Researcher: The target is an Hpt domain-containing protein from unclassified Deltaproteobacteria: MTTDKKNAIIVKIDPELEDLIPQFMENTRKDIDAIVKALSENDLGTVRRIGHSMKSYGSGYGFDDISKTGKAIEGAALSNNLSAVSECVNALTNYLNQVKVVYAE

The starting minibinder, our first parent sequence, is: PKKKILEYLRALLELRGSDPEAYFKALIKIYKEMKRAAKKGKLSEEVYEEMKELMFYIWRKRDQFDDEFFDEFDEKIDEIIELVEEE

A model of the two together, with the target as the first chain:
Amino acid sequence: MTTDKKNAIIVKIDPELEDLIPQFMENTRKDIDAIVKALSENDLGTVRRIGHSMKSYGSGYGFDDISKTGKAIEGAALSNNLSAVSECVNALTNYLNQVKVVYAE
Amino acid sequence: PKKKILEYLRALLELRGSDPEAYFKALIKIYKEMKRAAKKGKLSEEVYEEMKELMFYIWRKRDQFDDEFFDEFDEKIDEIIELVEEE
């Protein structure tokens, strides 16, 4: 807790994808905002769809933790578990603030 | 490298209606091959920049993976195929 904000989460991404990463990160943060908005409107259908999409694109880029969180969001939405969705959103936001991308293959 | 890229692009046209994860993975695989070819001087920047635009276009349209979407998107992929063939 006290030092977690100083810990970097290292993610190795293929160098060929480097020029995609800024837009990928921006789009992922926009998806988080969309989930928060959908939660405020009790629109779990939208939460589920974004979670499913996030699972897919996270896996494709090699962000396994983003993919796993997307799957958890999808599952929580299907279970009508709003608090679990909120926990996932918080975890994902913290992850994005801590992630450091390294380009190596 | 152009032969492999063309094979992957043509295979992508056959993936419509498949799981979105498989489709996104195929797009990323193609982009990686384009960047590798460009690094070797075998593909111009215009081609992979156009591919990059399409990759983020499909992100914005991910809720519309139906026949109408793919009728339009496959035309865009065909344009990429033509650009690669002209290289």

Where do they meet?

Modeller: Binder helices 2 and 3 cover the target's hydrophobic L17, L20, F24, Y57 and Y61, while basic binder residues pair with its acidic D14, E16, D19 and D31. All structures and binding changes here are computed, not measured.

Researcher: What about I to W at position 28, R to N at 36 and Y to K at 48?

Modeller: This design is predicted to bind far worse. Binder N36 loses arginine's salt bridge to target E16. W28 keeps isoleucine's contacts and reaches target L20, though its bulk may fit poorly.

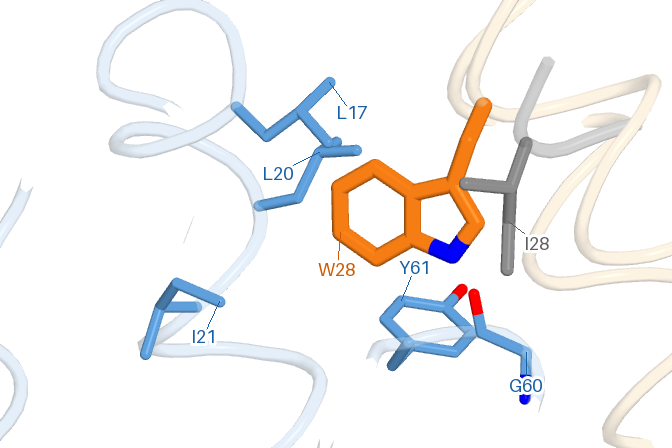
I to W at 28 (old side chain gray, new orange) beside target L17, L20, G60 and Y61 (blue). In every panel, a dashed line is a polar contact in that particular model; the text follows the consensus of the predictions, so the two can differ.

Researcher: F to Y at position 24, I to M at 28, K to R at 32 and R to M at 62?

Modeller: They are predicted to impair binding. In the binder's loop, M62 cannot pair with target D31 or hydrogen-bond to S53, which may outweigh binder Y24's new aromatic packing.

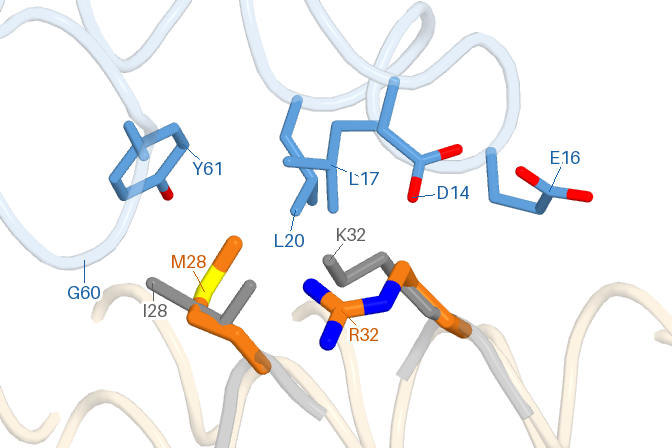
K to R at 32 and I to M at 28, near target D14, E16, L17 and Y61.

Researcher: I to K at position 28, K to E at 32, E to D at 49 and F to I at 56?

Modeller: Far inferior by the score. The binder cannot be placed reliably, so contacts explain nothing. Plausibly, its K28 buries a charge and E32 repels the target's acids.

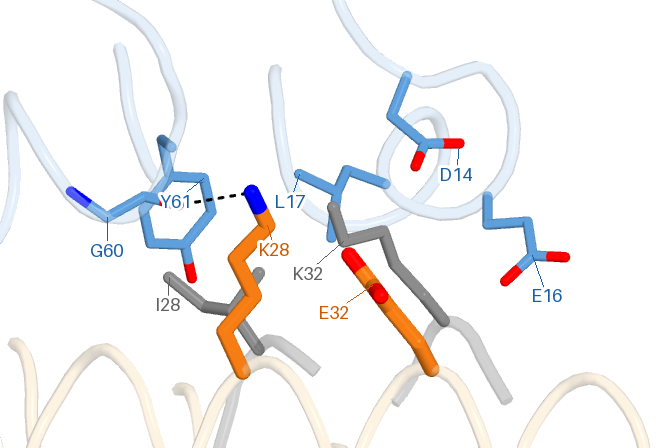
K to E at 32 and I to K at 28, with target D14, E16, L17 and Y61.

Researcher: P to T at position 20, Y to D at 31 and R to Q at 62?

Modeller: Predicted binding is worse. Binder position 31 loses its hydrogen bond to target D19 and most contact with L20. Binder Q62 still reaches target D31, but without charge pairing.

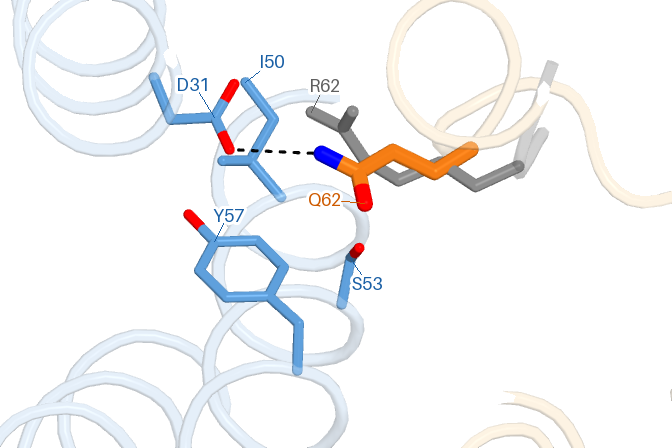
R to Q at 62, beside target D31, I50 and S53.

Researcher: K to Y at position 52, W to A at 59 and D to E at 63?

Modeller: This design is inferior by the score. Alanine gives up tryptophan's packing against target F24, N27 and Y57. The salt bridge from binder K52 disappears, and E63 brings a like charge near target D31.

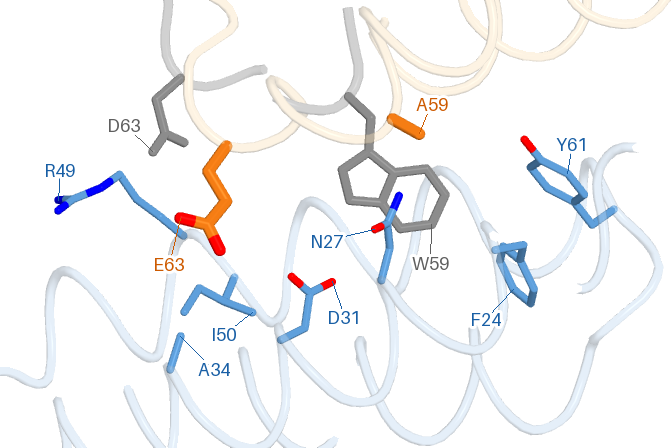
W to A at 59 and D to E at 63, with target F24, N27, D31 and I50.

Researcher: D to Y at position 19, K to Q at 35 and R to Y at 62?

Modeller: These mutations are predicted to impair binding greatly. Neutralizing binder positions 35 and 62 removes salt bridges to target D19 and D31, and tyrosine's packing against target I50 apparently cannot compensate.

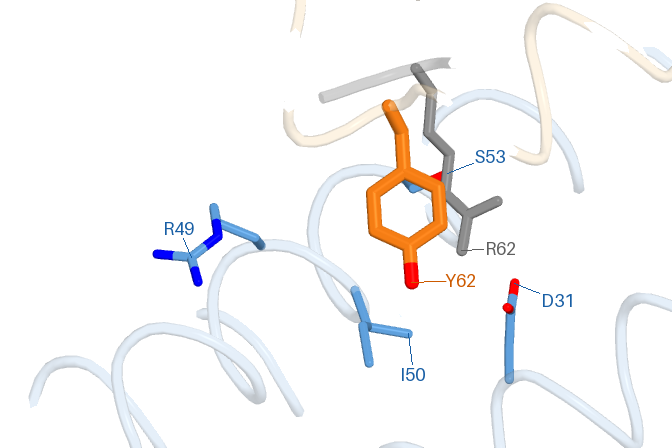
R to Y at 62, near target D31, I50 and S53.

Researcher: I to V at position 28, M to Q at 55, F to L at 56 and W to H at 59?

Modeller: The design is predicted to bind much worse. The shorter binder V28 no longer reaches target G60 or Y61. Binder L56 and H59 keep their partners but probably bury less surface.

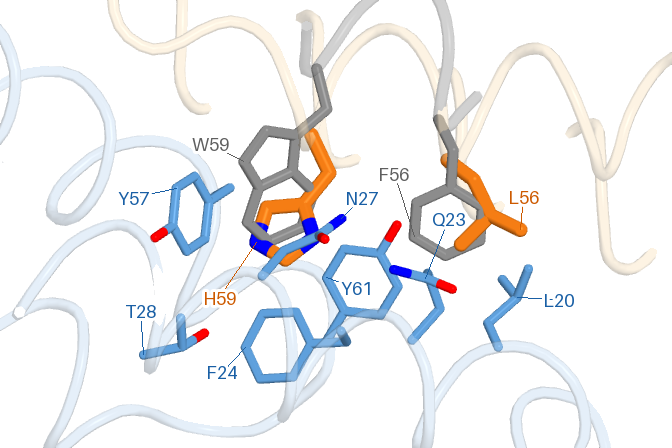
W to H at 59 and F to L at 56, facing target L20, Q23, F24 and N27.

Researcher: F to I at position 24, R to F at 36, K to M at 52 and F to V at 56?

Modeller: By the score, greatly inferior. Binder positions 36 and 52 forfeit salt bridges to target E16 and D19, and V56 seems too short to reach target L20 and Q23.

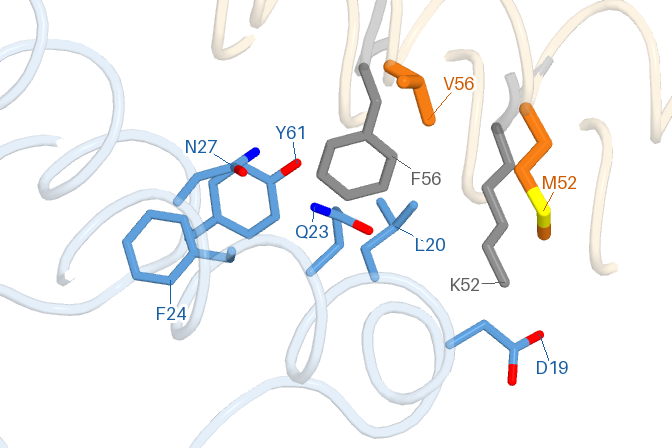
F to V at 56 and K to M at 52, with target D19, L20 and Q23.

Researcher: Y to K at position 31, W to N at 59 and D to Q at 63?

Modeller: Binding is predicted to be far worse. Binder K31 pairs with target D19, but binder K35 and R36 lose their salt bridges. N59 exchanges broad packing for hydrogen bonds to target N27 and Y61, perhaps a poor trade.

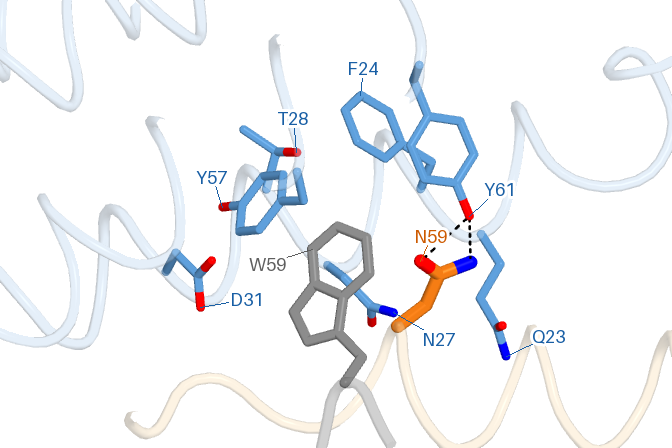
W to N at 59, among target F24, N27, Y57 and Y61.

Researcher: F to G at position 24, Y to V at 31 and F to H at 56?

Modeller: They are predicted to impair binding severely. Binder V31 cannot hydrogen-bond to target D19, and H56 loses target L20. Glycine may also destabilize helix 2.

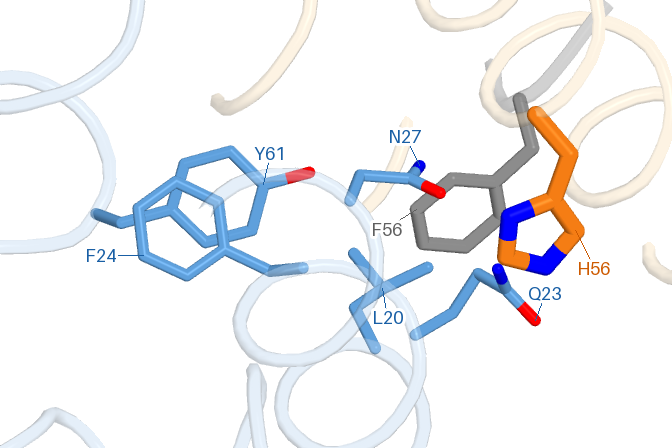
F to H at 56, beside target L20 and Q23.

Researcher: P to D at position 20, F to Q at 24, K to I at 32 and W to L at 59?

Modeller: This design is predicted to bind better and becomes the parent sequence. Binder D20 gains a hydrogen bond to target H52, Q24 rests against target Y57, and L59 retains target F24. Binder I32 preserves lysine's packing while R36 takes over the salt bridge to target D14. No single mutation can be credited.

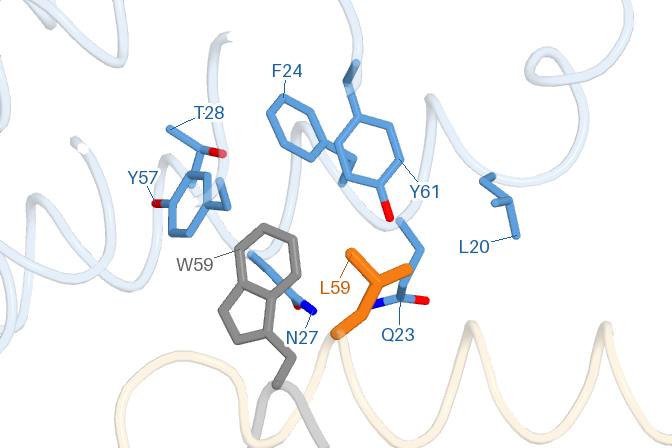
W to L at 59, near target Q23, F24 and N27.

Researcher: From that parent, E to L at position 21, R to H at 36, K to I at 39 and L to I at 59?

Modeller: The result is inferior by the score. Binder positions 36 and 39 lose their salt bridges, including those to target E16, and L21 cannot hydrogen-bond to target S59.

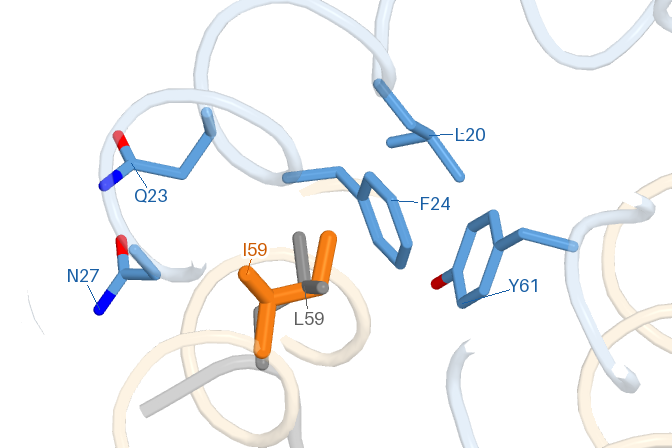
L to I at 59, with target Q23, N27 and Y61.

Researcher: Y to I at position 48, L to Q at 59 and K to N at 61?

Modeller: Together they are predicted to improve binding, and all join the parent sequence. Binder Q59 lies against target F24, N27 and Y57 while hydrogen-bonding to N27, T28 and the F24 backbone. Binder N61's backbone bonds to target S53. These gains may outweigh losing binder Y48's hydrogen bond to target D19.

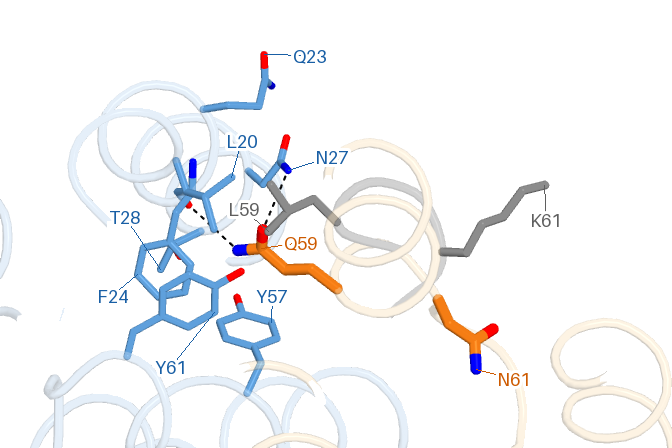
L to Q at 59 and K to N at 61, with target F24, N27, T28 and Y57.

Researcher: I to W at position 32, K to Y at 35 and R to L at 60?

Modeller: It is predicted to bind far worse than the new parent. Binder W32 loses target D14, E16 and L17, while Y35 only grazes target E16 and lacks lysine's salt bridge. Bulky rings seem ill-suited to this acidic edge.

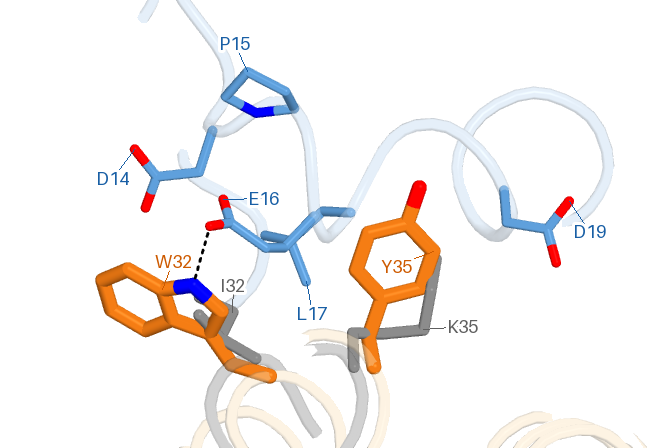
I to W at 32 and K to Y at 35, near target D14, E16, L17 and D19.

Researcher: D to E at position 20, Q to K at 24, I to E at 28 and F to I at 56?

Modeller: That combination is far inferior by the score. Binder E28 and I56 let go of target L17 and L20 respectively, probably weakening the hydrophobic center. The hydrogen bond to target H52 also goes.

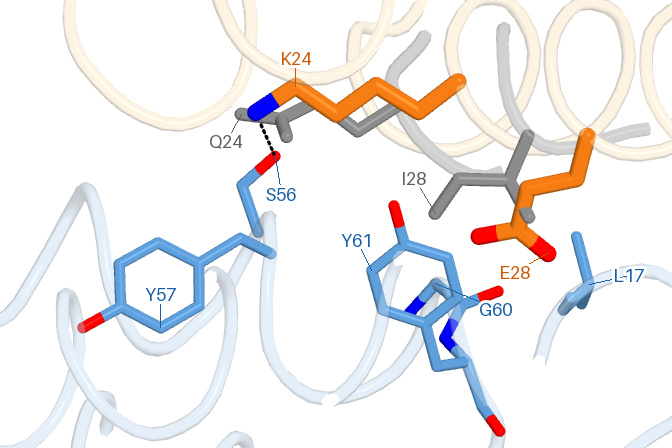
I to E at 28 and Q to K at 24, beside target L17, S56 and Y61.

Researcher: Y to F at position 31, K to R at 35 and R to I at 62?

Modeller: These are predicted to impair binding. Binder F31 keeps its packing but lacks the hydroxyl for target D19. R35 retains its salt bridge to that residue, whereas I62 loses the one to target D31.

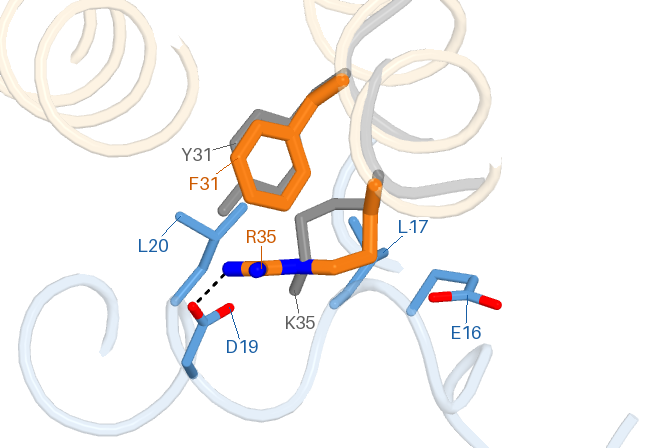
Y to F at 31 and K to R at 35, facing target E16, L17, D19 and L20.

Researcher: E to Q at position 21, K to Q at 25, F to I at 56 and R to P at 60?

Modeller: The design is predicted to bind worse. Both glutamines hydrogen-bond to target S59, but binder I56 loses target L20 and F24. Proline may distort helix 3, as neighboring hydrogen bonds to the target disappear.

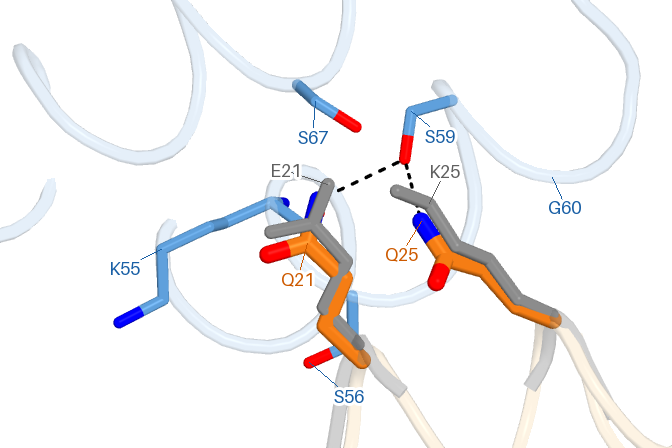
E to Q at 21 and K to Q at 25, near target K55, S56 and S59.

Researcher: Which design is best overall?

Modeller: The one carrying D20, Q24, I32, I48, Q59 and N61, predicted to bind far better than the start, with a confidently modelled interface: PKKKILEYLRALLELRGSDDEAYQKALIKIYIEMKRAAKKGKLSEEVIEEMKELMFYIQRNRDQFDDEFFDEFDEKIDEIIELVEEE

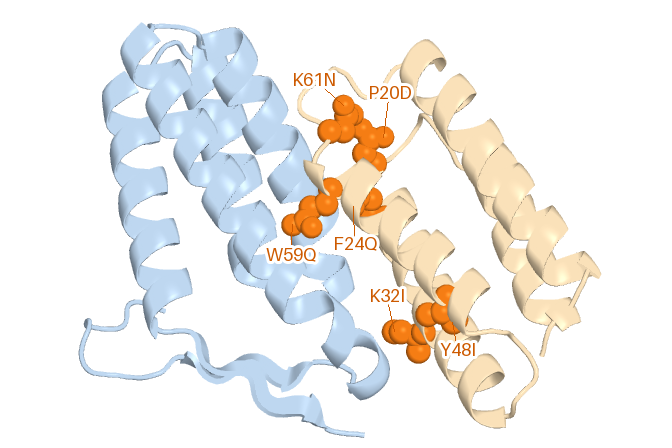
The final complex, target pale blue and binder pale orange, with side chains differing from the start as orange spheres.

Researcher: What does this target want from a binder?

Modeller: Mutations come in groups, so individual preferences are inferred. The predictions favor a hydrophobic center of binder I28, Y31 and F56 over target L17, L20, F24 and Y61, with Y31's hydroxyl reaching target D19. They favor positive charges at binder positions 35, 36, 39 and 62 opposite the target's acids, although isoleucine serves at 32. Glutamine suits position 59 by combining packing with hydrogen bonds, and aspartate at 20 suits target H52. They argue against charging or resizing position 28, shrinking 56, putting bulky rings at 32 and 35, and giving up salt bridges that no neighbor replaces.